Student: What surface does the binder cover on this target, a putative restriction endonuclease domain-containing protein from Bacillaceae?

The target sequence, possibly one domain of the protein, is: MNQPYPNKVTYAEYLTWPEEPRYEIIDGIPFMQAVPSRQHQRIVTQITGELYTFLKGKTCEVYAAPFDVRLSASEDEEEYHVVQPDISVICDERKLDDKGCKGAPDLIVEVLSPSTWRRDRIEKLNQYQRHGVKEYLLIYPNEKIIEQYILEENGMYGTPNIYNDKDLFRANIFPELEISMSVLL

The starting design, a 67-residue minibinder, is: MTLEEQFAEAFRQKMQAVARYLEVRPISEGGDPDAGREERRLSRRIERLNVELLRLAKLVAAERAAQ

Structure prediction before any mutation:
Amino acid sequence: MNQPYPNKVTYAEYLTWPEEPRYEIIDGIPFMQAVPSRQHQRIVTQITGELYTFLKGKTCEVYAAPFDVRLSASEDEEEYHVVQPDISVICDERKLDDKGCKGAPDLIVEVLSPSTWRRDRIEKLNQYQRHGVKEYLLIYPNEKIIEQYILEENGMYGTPNIYNDKDLFRANIFPELEISMSVLL
Amino acid sequence: MTLEEQFAEAFRQKMQAVARYLEVRPISEGGDPDAGREERRLSRRIERLNVELLRLAKLVAAERAAQ
Repeated sequence: MNQPYPNKVTYAEYLTWPEEPRYEIIDGIPFMQAVPSRQHQRIVTQITGELYTFLKGKTCEVYAAPFDVRLSASEDEEEYHVVQPDISVICDERKLDDKGCKGAPDLIVEVLSPSTWRRDRIEKLNQYQRHGVKEYLLIYPNEKIIEQYILEENGMYGTPNIYNDKDLFRANIFPELEISMSVLL
Repeated sequence: MTLEEQFAEAFRQKMQAVARYLEVRPISEGGDPDAGREERRLSRRIERLNVELLRLAKLVAAERAAQ
């Protein structure tokens, strides 16, 4: 042990920092955002476009990063979980404000990068489950694998559904939408 | 066991280890040497399970495509 009293960062404190570089805050610990690769951006762009086209004229809205999501309904002074998911879908407009989203989105999509490999598979998975994110899609761009986590009535994610680049993906919250996973090519 | 059953079992084991890891980590950060050893053990187990889960995911996806 070499840090006697780590100071946890709240969203209110984070808002006083310079706008760059950007951070996520997980359990009060800030993590600097890396610059995404072209491959990462291509996947995010294509999935966002599919969702946007499907959601046009409907009540749910889709956002791509940068976009602050405060996972709990806590006041900013007590908010220790602030993420910037690659893609967020929010169906309750009462969660949307000028700063982004306050409360859990209905769907989160994360495209893995080397800097987030552990965090997306452990800490963020746990935080999304704990805060009630109904559906979490974790994309492995190099392995061409997609894990779909669906929140069950007991408040836990079940065993994820697995897709590859040859599949048609169907979000659980939007069963009418099919997205070709060839976007992973 | 089928590939899907192997995946589900490994996932169950991972989620149990993650829950314990997240319980132990703050105690370990507080300097408890037993918690430190347990945290490292769990971290290594989770890493092995993460590798195995990805391997199994690829096999499950390939098996479905062949049907």

Tutor: The binder's two helices cover a target helix bearing Arg118, Arg121, Ile122, Glu123, Leu125 and Asn126, along with neighbouring strands and loops that include Tyr140, Ile145, Pro160 and Ile162. The surface mixes nonpolar and charged side chains. All structures and outcomes here are computed by comparing predicted interfaces, not measured.

Student: The first candidate has p.Phe11Val and p.Lys14Glu. Binder Phe11 lies against target Tyr149, Gly158, Thr159 and Pro160, while binder Lys14 hydrogen-bonds to the backbone of target Arg121, close to its like charge. What happens?

Tutor: It ranks far below the start. Glu14 forms a salt bridge with Arg121, but Val11 reaches only Pro160 and the binder shifts. Losing the ring may outweigh the better charge pairing, though the two effects cannot be separated.

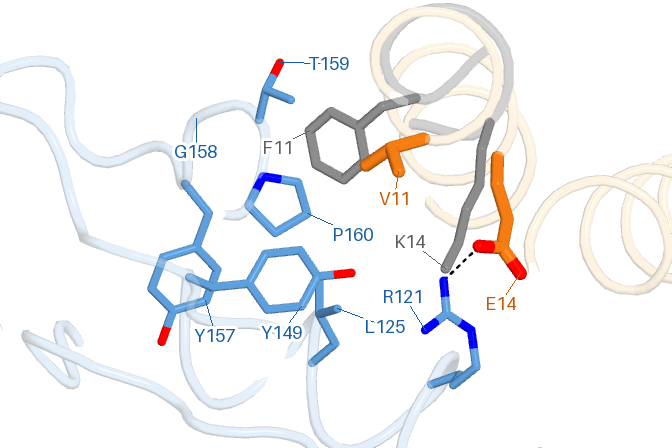
Substitutions p.Phe11Val and p.Lys14Glu near target Arg121, Tyr149 and Pro160, with old side chains gray, new ones orange and target residues blue. Each close-up shows one of several predicted models, with close polar atoms joined by dashes; the text goes by what most predictions agree on, which may be fewer bonds.

Student: What about p.Val18Met with p.Tyr21Trp? In the binder's first helix, Val18 touches target Ile122, and Tyr21 hydrogen-bonds to target Arg118.

Tutor: Predicted binding is much stronger, and this becomes the running best. Met18 spans target Ile122 and Asn126, while Trp21 rests on Ile122 and Glu123. Together, the larger side chains probably cover the target helix more fully.

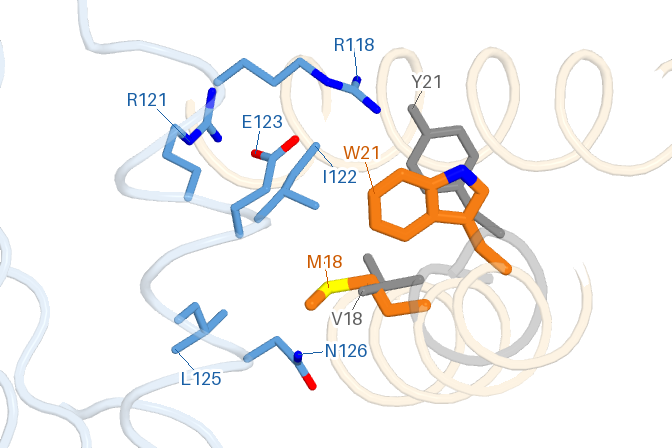
Substitutions p.Val18Met and p.Tyr21Trp beside target Arg118, Ile122, Glu123 and Asn126.

Student: Next are p.Phe7Ile and p.Arg25Gly. Binder Phe7 covers target Thr159, Pro160 and Ile162, and binder Arg25 pairs with target Asp27.

Tutor: This ranks far lower than the running best. Ile7 only grazes Thr159 and Ile162, and Gly25 has no lasting contact. Lost packing, the lost salt bridge and glycine's tendency to loosen helices could all contribute.

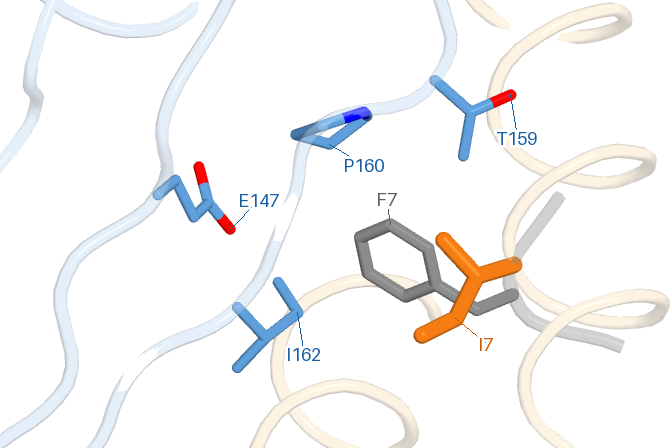
Substitution p.Phe7Ile beside target Thr159, Pro160 and Ile162.

Student: And p.Ala8Gln, p.Met15Thr and p.Ala57Met? The old residues touch target Thr159, Leu125 and Ile162, respectively.

Tutor: Predicted binding is much weaker. The binder cannot be placed reliably, so there are no new contacts to explain the result. Crowding where the small alanines sit is only one possibility.

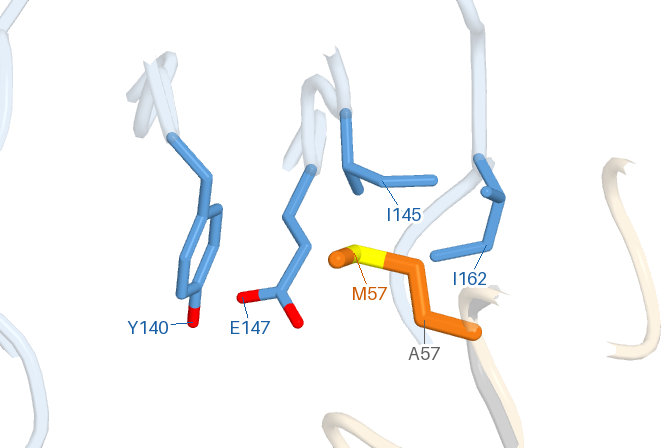
Substitution p.Ala57Met, overlaid on the earlier design's pose, near target Tyr140, Ile145 and Ile162.

Student: What does p.Glu47Ala do alone? Glu47, in the binder's second helix, forms a salt bridge with target Arg118.

Tutor: The candidate ranks far lower. Ala47 makes no persistent contact, and binder Met15 also loses target Leu125. Since nothing else is substituted, this suggests that a negative charge facing Arg118 matters.

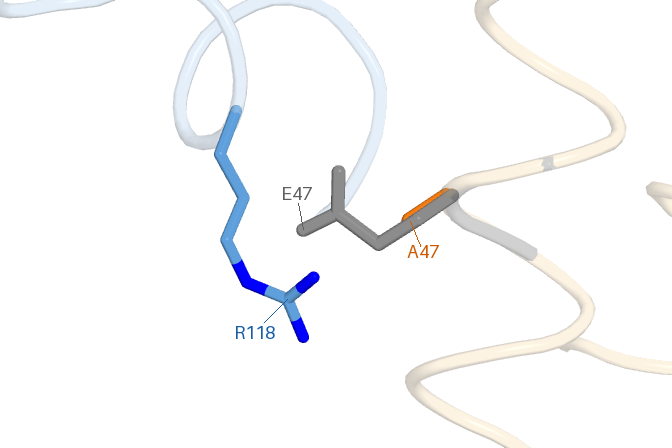
Substitution p.Glu47Ala opposite target Arg118.

Student: Then comes p.Ala61Leu. Binder Ala61 touches target Asn164 and shares a backbone hydrogen bond with it.

Tutor: It ranks higher and becomes the running best. Leu61 contacts target Ile145, Ile162, Tyr163 and Asn164, although binder Lys58 lets go of Ile145. Leucine probably buries nonpolar strand surface that alanine is too short to reach.

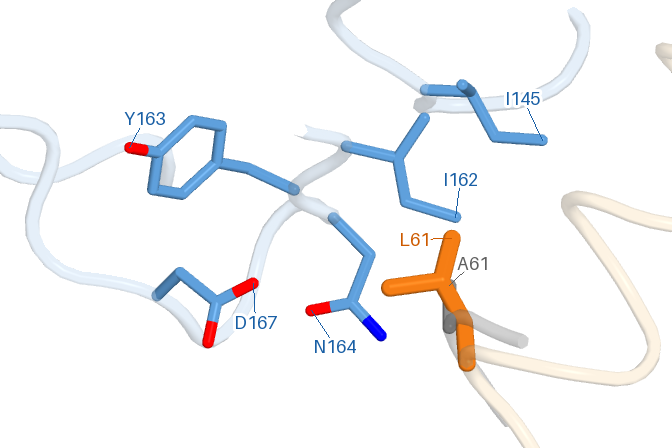
Substitution p.Ala61Leu among target Ile145, Ile162, Tyr163 and Asn164.

Student: How about p.Phe11Tyr, p.Lys14Tyr and p.Ser43Tyr? Binder Phe11 and Lys14 still have their starting contacts, and binder Ser43 hydrogen-bonds to target Arg118.

Tutor: Predicted binding is weaker. Tyr11 keeps the ring's packing and adds hydrogen bonds to the backbone of target Tyr157 and Gly158. Tyr14 and Tyr43 retain the old hydrogen-bond partners, and Tyr43 also leans on target Arg118 and Ile122. Binder Asn50 loses its backbone hydrogen bond to target Arg121, but the contacts do not clearly explain the drop.

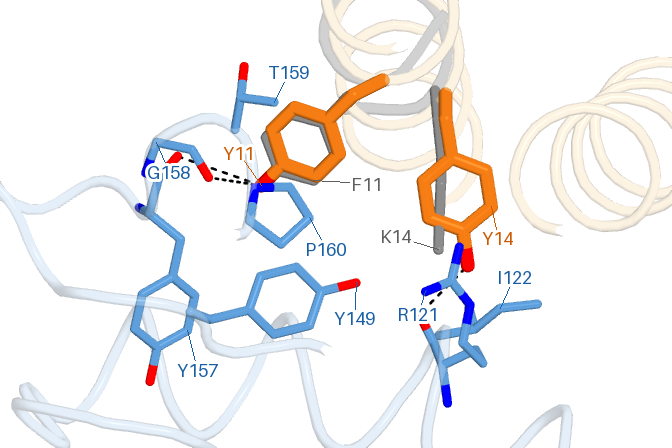
Substitutions p.Phe11Tyr and p.Lys14Tyr near target Arg121, Tyr149, Tyr157 and Gly158.

Student: Consider p.Phe7Tyr, p.Arg40Gln and p.Glu47Asp. In the binder, Phe7 covers target Thr159, Pro160 and Ile162, Arg40 has no regular partner, and Glu47 pairs with target Arg118.

Tutor: The ranking is essentially unchanged, so the running best stays. Tyr7 covers the same residues, Gln40 remains free of the target, and Asp47 keeps the salt bridge. Preserving the ring and the charge seems sufficient.

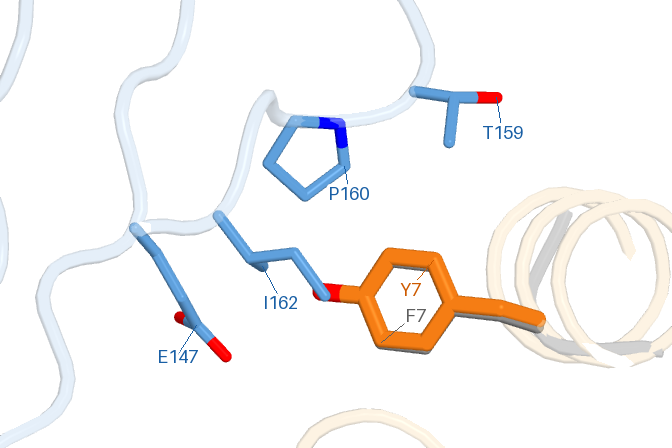
Substitution p.Phe7Tyr beside target Thr159, Pro160 and Ile162.

Student: What of p.Ala8Asn, p.Lys14Glu and p.Leu22Asp? The old residues meet target Thr159, the Arg121 backbone and Asn126, in that order.

Tutor: That combination ranks lower. Glu14 and Asp22 form salt bridges with target Arg121 and Arg130, but Asn8 hardly reaches Thr159, and binder Ser43 loses its hydrogen bond to target Arg118. Charged groups must shed water to pair, so the new bridges may not repay the lost contacts.

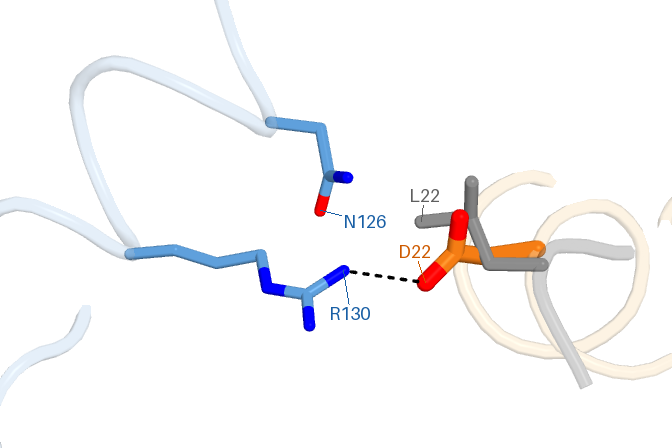
Substitution p.Leu22Asp near target Asn126 and Arg130.

Student: Now take p.Lys14Gln, p.Gly30Thr and p.Leu61Lys. On the binder, Lys14 bonds to the target's Arg121 backbone, Gly30 has no stable contact, and Leu61 covers the target patch around Ile145 and Ile162.

Tutor: Binding is predicted to be far weaker, and no dependable arrangement of the complex emerges. A charge on that largely nonpolar patch is a plausible cause, but the other substitutions cannot be excluded.

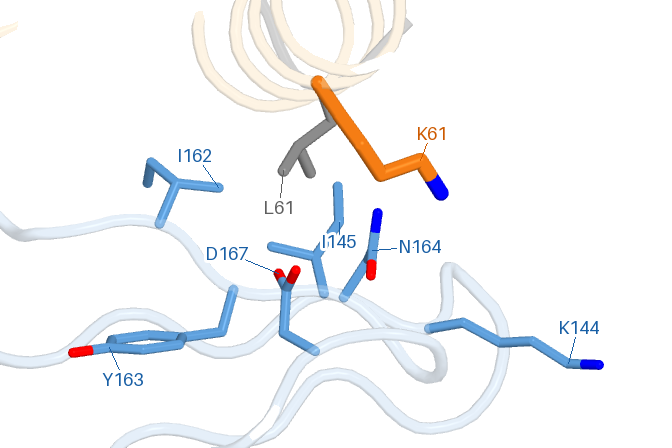
Substitution p.Leu61Lys near target Ile145, Ile162 and Asn164.

Student: And p.Asn50Ile with p.Leu54Lys? Binder Asn50 lies against target Arg121, with a backbone hydrogen bond, and binder Leu54 touches target Trp117, Tyr140 and Glu143.

Tutor: The pair ranks lower. Ile50 touches target Trp117, Arg121 and Ile122 but lacks the hydrogen bond. Lys54 gains a salt bridge with Glu143 and loses Trp117. The original polar residue at 50 and nonpolar one at 54 may suit these surroundings better.

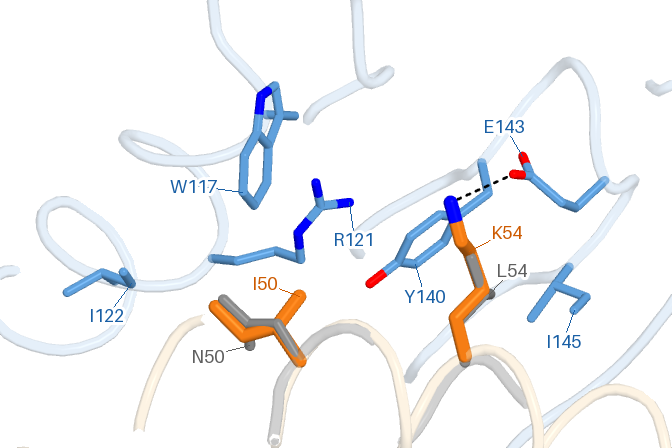
Substitutions p.Asn50Ile and p.Leu54Lys beside target Trp117, Arg121, Tyr140 and Glu143.

Student: Another candidate combines p.Lys14Gln, p.Glu29Met and p.Leu54Phe. Binder Lys14 and Leu54 have the contacts just described, and binder Glu29 brushes target Tyr5.

Tutor: Predicted binding weakens greatly. Gln14 hydrogen-bonds to target Arg121, Met29 settles on Tyr5, and Phe54 keeps target Tyr140 and Glu143 but not Trp117. Binder Asn50 also loses its hold on Arg121. The bulkier ring might disturb this region, though no single substitution can be blamed.

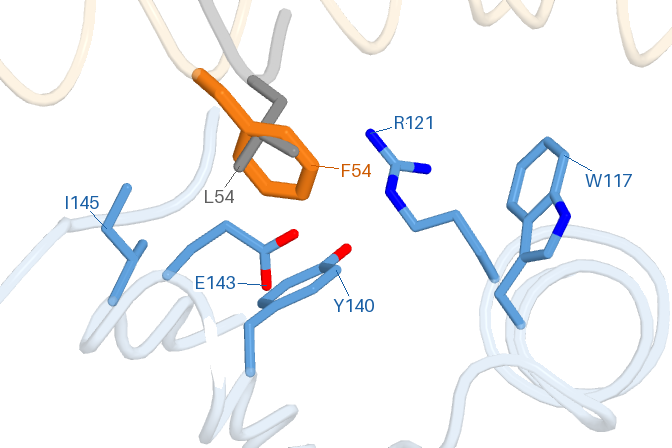
Substitution p.Leu54Phe near target Trp117, Tyr140 and Glu143.

Student: What follows from p.Trp21Tyr, p.Leu22Phe and p.Glu47Asp? Binder Trp21 rests on target Ile122 and Glu123, Leu22 touches target Asn126, and Glu47 pairs with target Arg118.

Tutor: Predicted binding is stronger, and all three enter the running best. Tyr21 only skims Ile122 and Glu123, but Phe22 covers both, plus Asn126. Asp47 keeps its salt bridge, and binder Arg25 gains one with target Glu123. The ring at 22 plausibly takes over the packing from position 21, although its effect is not isolated.

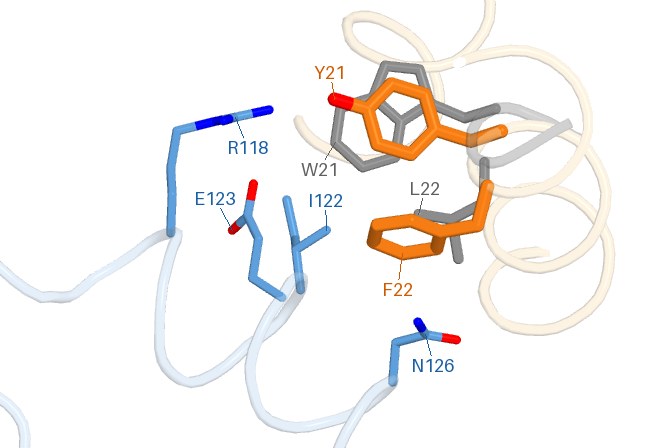
Substitutions p.Trp21Tyr and p.Leu22Phe beside target Ile122, Glu123 and Asn126.

Student: How does p.Val60Glu fare? Binder Val60 sits against target Ile162.

Tutor: It ranks far lower. Glu60 finds no consistent partner, the binder shifts, and its Ala57 and Leu61 lose target Ile162 and Tyr163, respectively. A carboxylate probably fits poorly against isoleucine and unsettles the neighbouring packing.

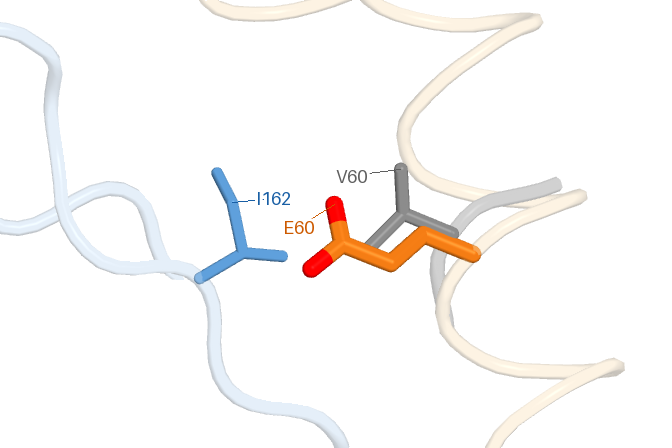
Substitution p.Val60Glu beside target Ile162.

Student: And p.Arg64Trp? Binder Arg64 hydrogen-bonds to the backbone of target Ile162.

Tutor: Predicted binding is about the same, and Arg64 stays. Trp64 lies against Ile162, so the new packing may roughly offset the lost hydrogen bond.

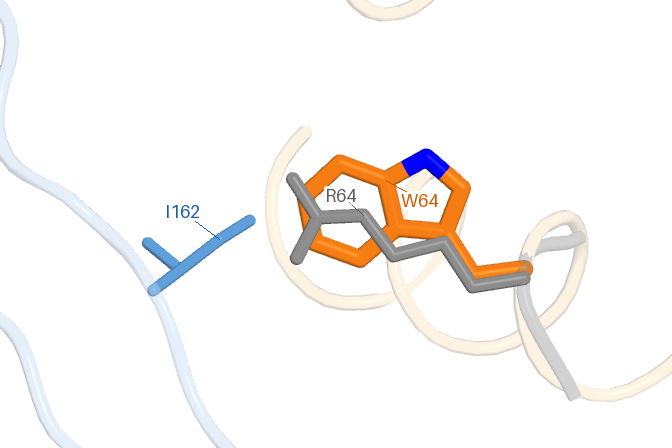
Substitution p.Arg64Trp beside target Ile162.

Student: What about p.Glu4Lys and p.Ser28Ala? Neither binder residue has a lasting target contact.

Tutor: The candidate ranks about level and is not carried forward. Neither new side chain engages the target, which probably explains the tie, although binder Arg64 gains a salt bridge with target Asp167.

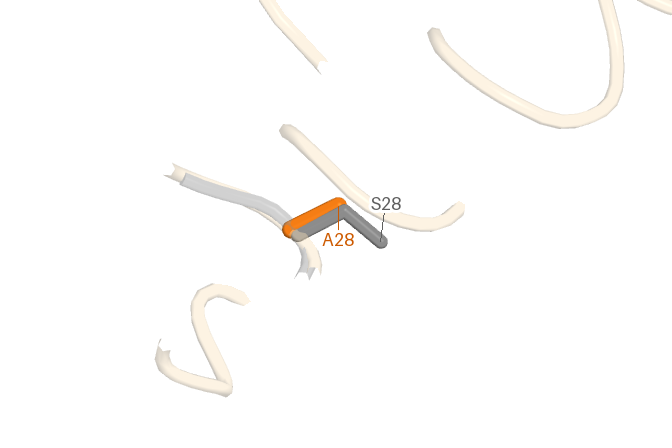
Substitution p.Ser28Ala, with no target residue near enough to be drawn.

Student: Which design ranks highest overall?

Tutor: The one carrying p.Val18Met, p.Leu22Phe, p.Glu47Asp and p.Ala61Leu, with position 21 back at tyrosine. It ranks far above the start, and its interface is predicted with confidence.

Its sequence is: MTLEEQFAEAFRQKMQAMARYFEVRPISEGGDPDAGREERRLSRRIDRLNVELLRLAKLVLAERAAQ

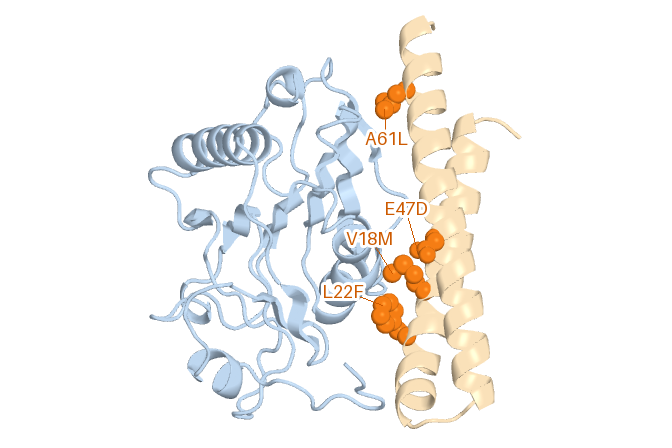
The whole final complex, with the target pale blue, the binder pale orange and side chains that differ from the start as orange spheres.

Student: So what does this target want from a binder?

Tutor: Single substitutions give the clearest evidence. The predictions favor an acid at binder position 47 facing target Arg118, and nonpolar Val60 and Leu61 on the target strands around Ile162. Combined substitutions suggest that either Glu or Asp serves at 47. They also favor aromatic rings at binder positions 7 and 11 around target Pro160, and binder Met18 and Phe22 over target Ile122 and Asn126.

More tentatively, they favor keeping binder Lys14 and Asn50 beside target Arg121, binder Arg25 near target Asp27 and Glu123, and binder Leu54 against target Tyr140. They disfavor removing the acid at 47, replacing the rings at 7 and 11 with smaller side chains, putting charges against target Ile162, and giving up established packing for an extra salt bridge.